Which binder side chains suit the Zophobas morio fatty acyl-CoA reductase?

The target is a fatty acyl-CoA reductase, an enzyme of the family that turns fatty acyl-CoA into fatty alcohols; the chain here may be only one domain of it. The binder is a nanobody, a single antibody domain that recognizes its target mainly through three loops, CDR1 to CDR3. Every structure and ranking below is a model's computed prediction, and nothing has been measured in an assay. Numbering simply counts along each chain shown.

Target sequence: MSNNSQIVNFFKNQTIFLTGGTGLIGKLLVEKLLRTSFDVKKIYILVRAKHGKNCQQRFDHFFNNSCFEKINQENKSKVSFISGDCRKPDLGLKSEDVDILKTETTCIIHAAANVNFR

Starting nanobody: QVQLVESGGGSVQAGGSLRLSCAASGYTGSILLMGWFRQAPGKEREGVAALYPFIDYTYYADSVKGRFTVSLDNAKNTVYLQMNSLKPEDTALYYCAAPPLFIVRNPGGEPKYYWGQGTQVTVSA

The site is largely greasy. Target helices offer Ile7, Phe10, Phe11, Ile25, Leu28 and Leu29, with Lys32 at one side, and a strand from Cys107 to His110 runs alongside. Phe117 sits in a loop. In the starting model, CDR2 lies on the helices and CDR3 follows the strand.

Each candidate is built on the parent sequence, meaning the best design so far, and replaces it only if it ranks higher.

1. The first candidate carries two CDR2 mutations, Tyr57Trp and Tyr59Asn. In the parent sequence, Tyr57 packs against the target's Leu24 and Ile25, while Tyr59 rests on its Phe117. The pair is predicted to destabilize the complex, so the parent sequence stays. The model gives no reliable position for either new side chain. Asparagine is small and polar, a poor match for Phe117, but the two effects can't be separated.

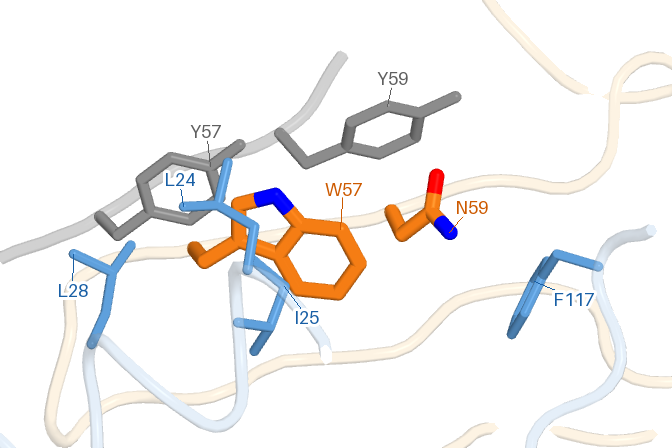
Tyr57Trp and Tyr59Asn near target residues Leu24, Ile25, Leu28 and Phe117, with the old side chains in gray, the new ones in orange and the target in blue. Throughout, dashed lines are the polar contacts of just the one model drawn; the discussion ignores those that don't recur across predictions.

2. Next come Tyr52Ile in CDR2 and Pro111His in CDR3. Tyr52 touches the target's Ile25, and Pro111 sits against its His110. This candidate ranks lower than the parent sequence, which is kept. Neither new contact is modelled reliably. Isoleucine is greasy but lacks tyrosine's ring and hydroxyl, which may matter here; the share due to histidine is unknown.

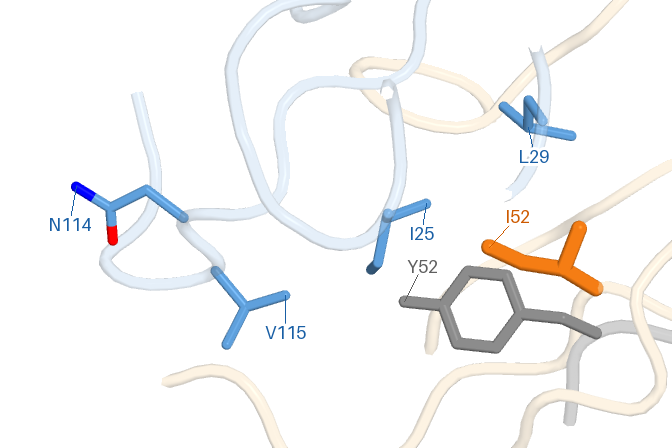
Tyr52Ile beside target residues Ile25, Leu29, Asn114 and Val115.

3. Ile55Leu is a single mutation in CDR2. Ile55 lies among the target's Ile25, Leu28, Leu29 and Lys32. The calculation puts the candidate level with the parent sequence, which therefore stays. The new pose is uncertain, but the two side chains have the same size and greasiness, so a neutral result is unsurprising.

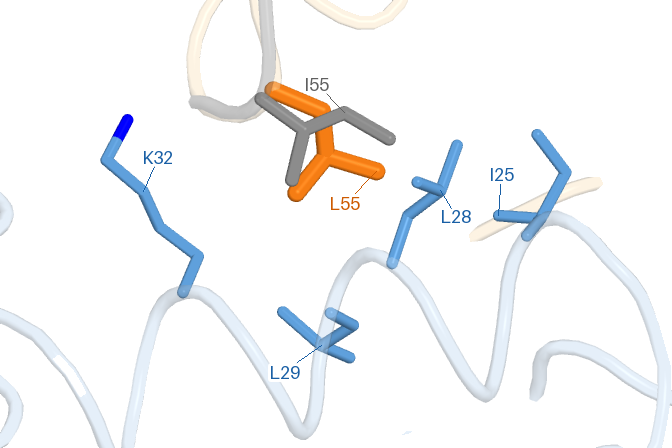
Ile55Leu among target residues Ile25, Leu28, Leu29 and Lys32.

4. Two CDR3 mutations follow: Leu101Met and Phe102Val. The binder's Leu101 packs on the target's Phe10, and Phe102 pairs with Ile108 through a hydrogen bond between the two backbones. In silico the candidate performs about as well as the parent sequence and is not carried forward. Met101 moves its contact to Phe11, and Val102 keeps the bond to Ile108, probably because that bond doesn't depend on the side chain.

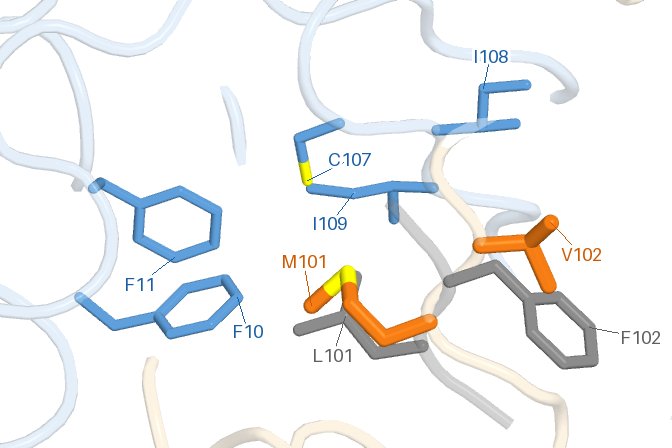
Leu101Met and Phe102Val near target residues Phe10, Phe11, Cys107, Ile108 and Ile109.

5. This candidate combines Leu33Lys in CDR1 with Asn106Ser in CDR3. Neither original residue holds a steady contact with the target. The ranking is essentially unchanged, and the parent sequence stays. The new side chains can't be placed with confidence, though changing two residues that contribute little contact would be expected to cost little.

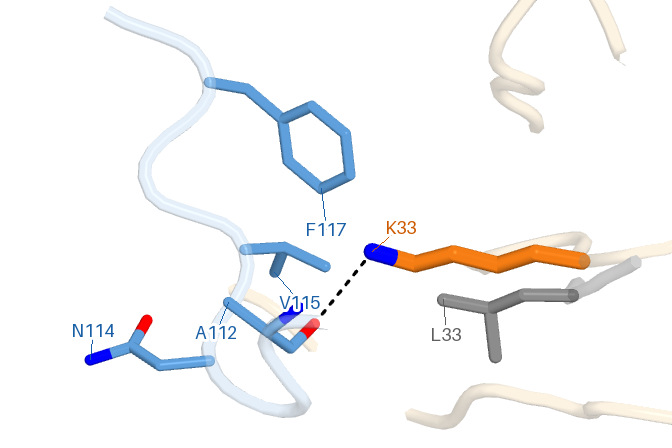
Leu33Lys near target residues Ala112, Asn114, Val115 and Phe117.

6. Ser30Phe is a single mutation in CDR1. Ser30 makes one small contact, with the target's Ile7. The candidate outperforms the parent sequence in silico and becomes the new parent, so Phe30 is carried forward. Phe30 now reaches Gln6, Ile7 and Phe10, and the binder's Leu33 gains contact with Phe117. The likely reason is that a large aromatic ring covers more of this greasy patch than serine can.

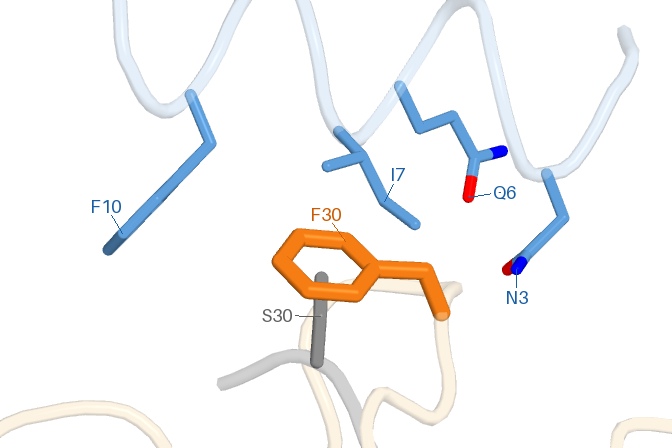
Ser30Phe near target residues Asn3, Gln6, Ile7 and Phe10.

7. Phe54Ser tests the tip of CDR2 alone. Phe54 packs against the target's Ile7, Leu29, Lys32 and Leu33, and its backbone hydrogen-bonds to Lys32. The mutation is strongly disfavored by the calculation, and the parent sequence with Phe30 remains. No dependable pose emerges for Ser54. Serine is small and polar, so it probably leaves the greasy surface around Ile7 and Leu29 poorly covered.

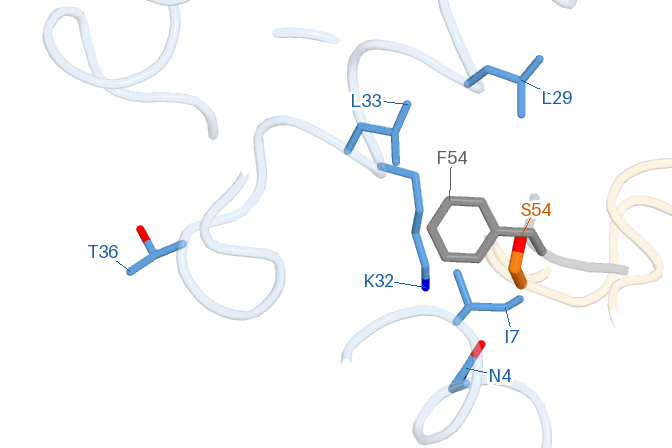
Phe54Ser among target residues Asn4, Ile7, Leu29, Lys32, Leu33 and Thr36.

8. Here Phe30Asn in CDR1 is paired with Pro107Leu in CDR3. Phe30 covers the target's Gln6, Ile7 and Phe10, while Pro107 touches the target's Phe17, Leu101 and Lys102. The pair underperforms the parent sequence, which is retained. Both new side chains lack a trustworthy pose. Losing the aromatic ring at 30 is a plausible cause, but this candidate can't separate it from the change at 107.

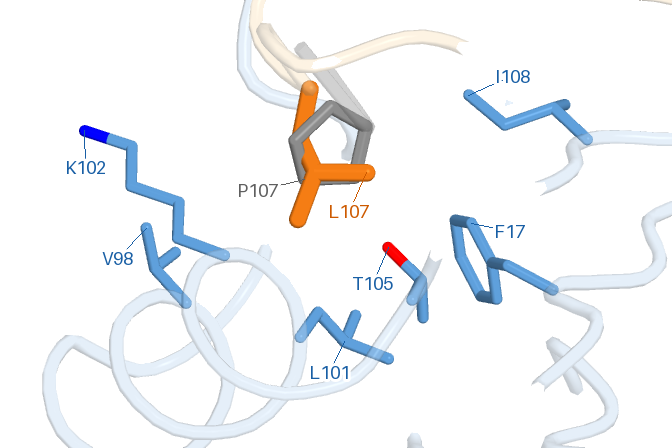
Pro107Leu near target residues Phe17, Val98, Leu101, Lys102, Thr105 and Ile108.

9. Tyr57Leu and Pro111Asn go in together. Tyr57 now packs on the target's Ile25, and Pro111 on its His110. The candidate ranks lower, and the parent sequence stays. The model doesn't settle where either replacement sits. Leucine keeps a greasy character but has no aromatic ring, which may weaken the hold on Ile25; asparagine at 111 could also contribute.

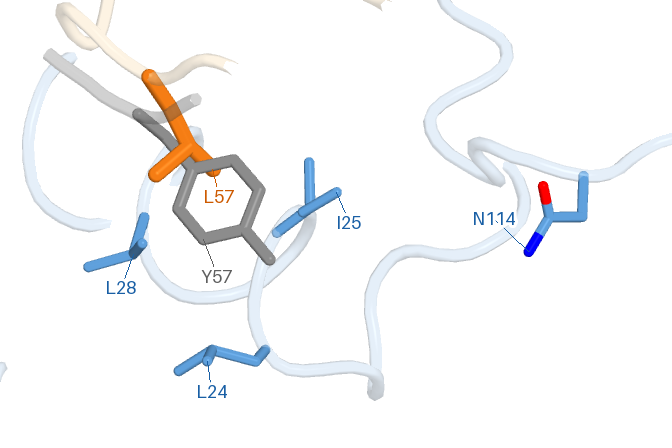
Tyr57Leu near target residues Leu24, Ile25, Leu28 and Asn114.

10. Phe102Leu and Glu110Asp both fall in CDR3. Phe102 packs on the target's Phe10, and Glu110 only grazes its Arg118. The result is a near tie with the parent sequence, which is kept. Leu102 makes just fleeting contact with Cys107 and Ile108, Asp110 makes no steady contact, and the binder's Pro107 loses Phe17. These losses don't show up in the ranking, and the contacts don't explain why.

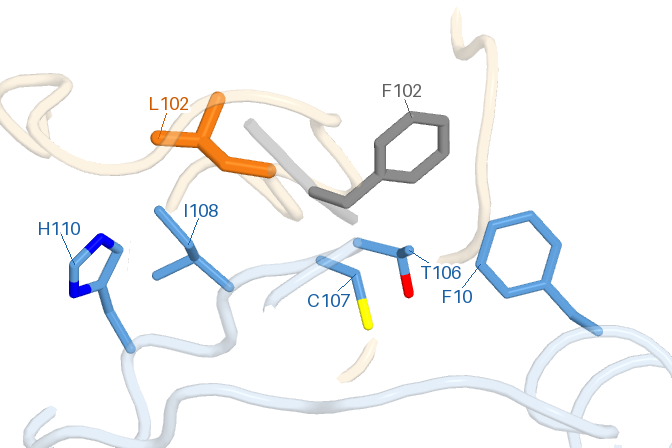
Phe102Leu near target residues Phe10, Thr106, Cys107, Ile108 and His110.

11. This candidate joins Phe30His in CDR1 with Phe54Trp in CDR2. Phe30 packs on the target's Gln6, Ile7 and Phe10; Phe54 covers Ile7, Leu29, Lys32 and Leu33, with its backbone bonded to Lys32. The double mutant is predicted to destabilize the complex by a large margin, so the parent sequence stays. Neither new side chain is placed reliably. Histidine is more polar than phenylalanine and tryptophan is bulkier, and either could be at fault.

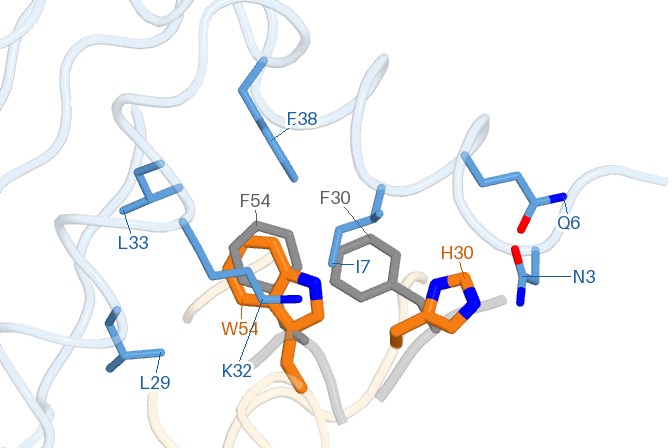
Phe54Trp and Phe30His near target residues Asn3, Gln6, Ile7, Leu29, Lys32, Leu33 and Phe38.

12. Tyr52Asp and Tyr59Val change two CDR2 tyrosines. Tyr52 packs on the target's Ile25 while its side chain hydrogen-bonds to the backbone of Ala113; Tyr59 rests on Val115. The pair is disfavored by the calculation and isn't carried forward. The new contacts remain unresolved. A charged aspartate is a poor partner for greasy Ile25, although valine at 59 may share the blame.

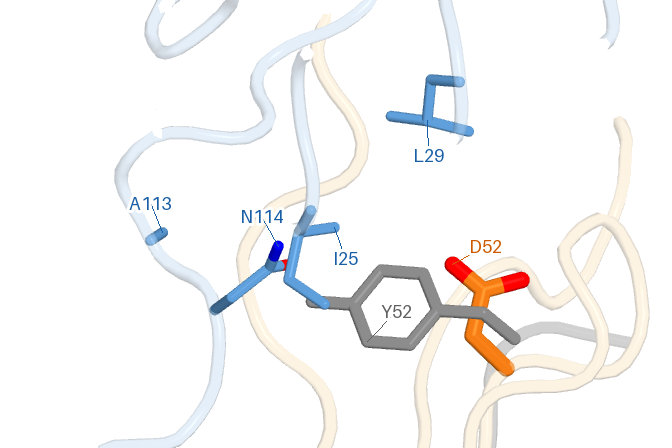
Tyr52Asp near target residues Ile25, Leu29, Ala113 and Asn114.

13. Phe30Leu and Tyr57Phe are milder swaps, in CDR1 and CDR2. Phe30 touches the target's Gln6, Ile7 and Phe10, and Tyr57 touches Ile25. Even so, the candidate ranks lower than the parent sequence, which stays. Leu30 keeps Ile7 and Phe10 but not Gln6, Phe57 still packs on Ile25, and the binder's Leu33 loses Phe117. Leucine's smaller reach may account for part of this; the missing hydroxyl at 57 may too.

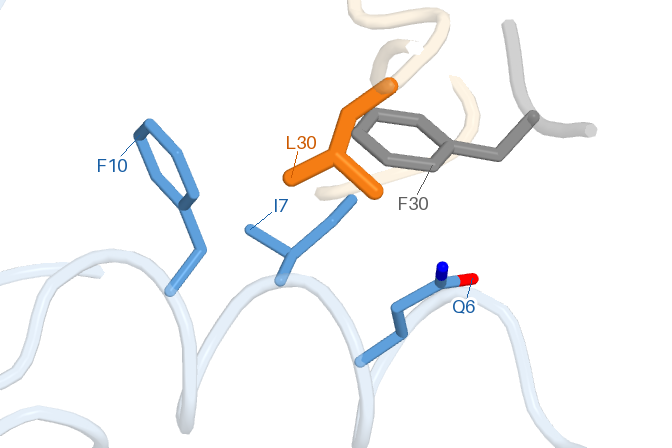
Phe30Leu near target residues Gln6, Ile7 and Phe10, with the old binder laid onto the new pose.

14. Arg105Lys is a single CDR3 mutation that keeps the positive charge. Arg105 makes only light contact with the target's Lys102 and Thr105. The candidate ranks level with the parent sequence and doesn't replace it. Lys105 has no steady contact, so little is lost, probably because little was there.

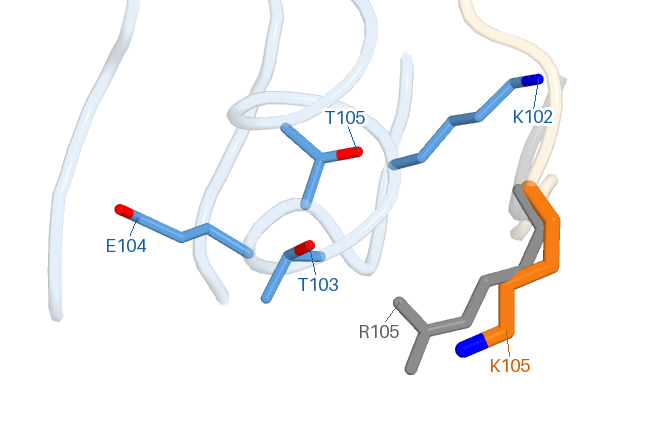
Arg105Lys near target residues Lys102, Thr103, Glu104 and Thr105.

15. Tyr52Met tests that CDR2 position alone. Tyr52 packs on the target's Ile25 and its side chain hydrogen-bonds to the backbone of Ala113. The mutation underperforms in silico, and the parent sequence stays. Met52 packs on Ile25 and Leu29, while the binder's Pro107 loses Phe17. Greasy contact alone evidently doesn't replace the tyrosine; the lost hydrogen bond is the likely reason.

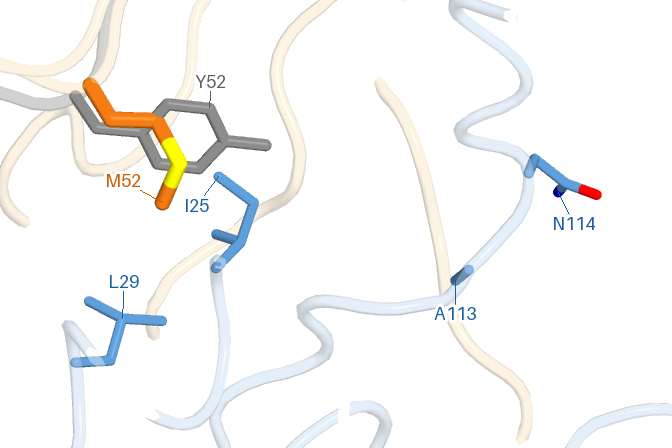
Tyr52Met near target residues Ile25, Leu29, Ala113 and Asn114.

16. Pro99Leu and Pro107Leu replace two CDR3 prolines. Pro99 has no steady target contact, whereas Pro107 touches the target's Phe17, Leu101 and Lys102. The pair is predicted to stabilize the complex by a large margin and becomes the new parent sequence, with Phe30 retained. Leu99 packs on Ala113, Leu107 touches nothing steadily, and the whole pose shifts: the binder's Leu32 gains Leu29, Tyr57 gains Leu28 and Leu101 gains Phe11, while Asn74 loses Asn3. Greasy contact from Leu99 may help, but neither mutation is tested alone.

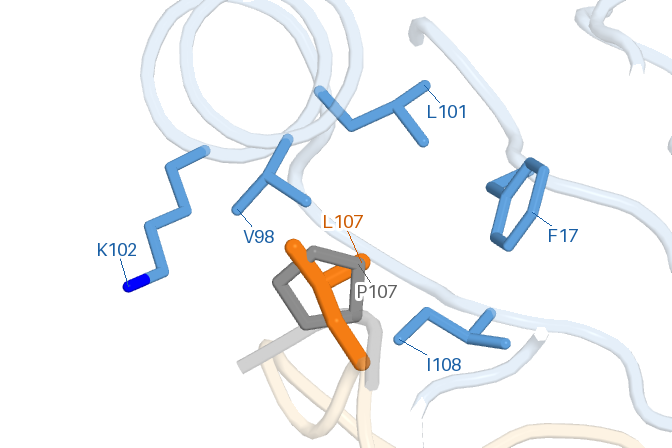
Pro107Leu near target residues Phe17, Val98, Leu101, Lys102 and Ile108.

17. Pro111Phe is a single mutation late in CDR3. Pro111 packs on the target's His110. The ranking barely moves, and the parent sequence is kept. Phe111 holds His110 and adds Ala113, yet the extra contact brings no predicted gain, and the contacts don't say why.

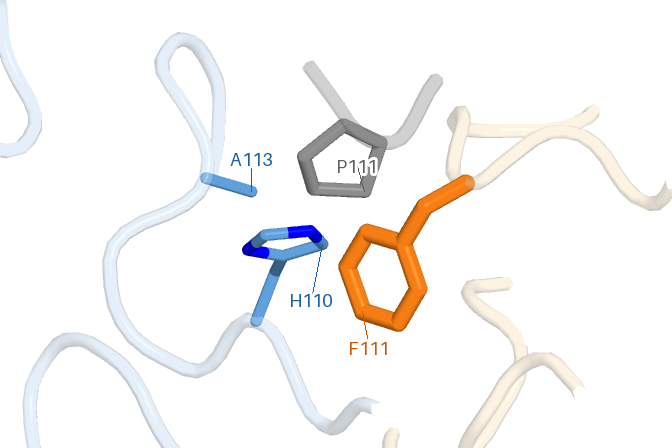
Pro111Phe near target residues His110 and Ala113.

18. The last candidate carries Phe102Ile and Ile103Trp in CDR3. Phe102 packs on the target's Phe10, Phe11, Cys107 and Ile109; Ile103 packs on Ile108 and pairs with it backbone to backbone. The outcome is on a par with the parent sequence, which stays. Ile102 loses only Cys107, and Trp103 keeps the backbone bond while its packing moves to His110. The binder's Leu101 gains Ile109 and Arg105 loses Thr106. The retained backbone bond and greasy packing fit a neutral result.

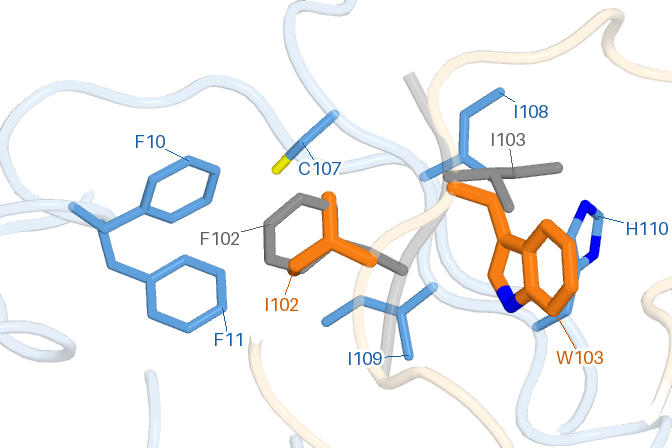
Phe102Ile and Ile103Trp near target residues Phe10, Phe11, Cys107, Ile108, Ile109 and His110.

The overall best is therefore the candidate from paragraph 16, which differs from the start by Ser30Phe, Pro99Leu and Pro107Leu. It is predicted to rank far above the starting design, with a confidently modelled interface.

Final nanobody: QVQLVESGGGSVQAGGSLRLSCAASGYTGFILLMGWFRQAPGKEREGVAALYPFIDYTYYADSVKGRFTVSLDNAKNTVYLQMNSLKPEDTALYYCAALPLFIVRNLGGEPKYYWGQGTQVTVSA

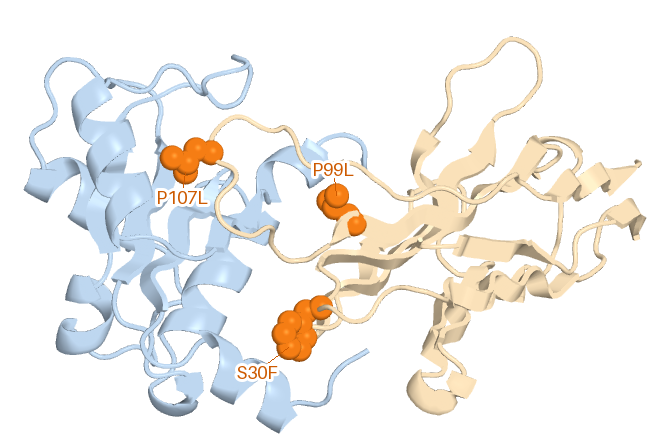
The whole final complex, with the target in pale blue, the binder in pale orange and the side chains that differ from the start as orange spheres.

So what does this target want from a binder? The predictions favor broad, greasy side chains over the helices, above all phenylalanine at binder position 54, where serine alone is very costly. Position 30 favors phenylalanine over serine; asparagine, histidine and leucine all rank lower there, though always alongside a second mutation.

Tyrosine looks best at 52, since methionine alone ranks lower, and a side chain that both packs and hydrogen-bonds seems to suit the spot. Keeping tyrosine at 57 and 59 is the safer choice too, but those positions are tested only in pairs.

Along the target strand, the backbone pairing with Ile108 matters more to preserve than any exact side chain: 101, 102 and 103 accept other greasy residues with little predicted change. Position 55 takes leucine as readily as isoleucine, and 105 tolerates lysine. Position 111 accepts phenylalanine, while histidine and asparagine appear only in lower-ranked pairs. Leucines at 99 and 107 are favored together, with the credit unassigned.

What to avoid is small, polar or charged side chains facing the greasy helices, and the assumption that one more contact always means stronger predicted binding.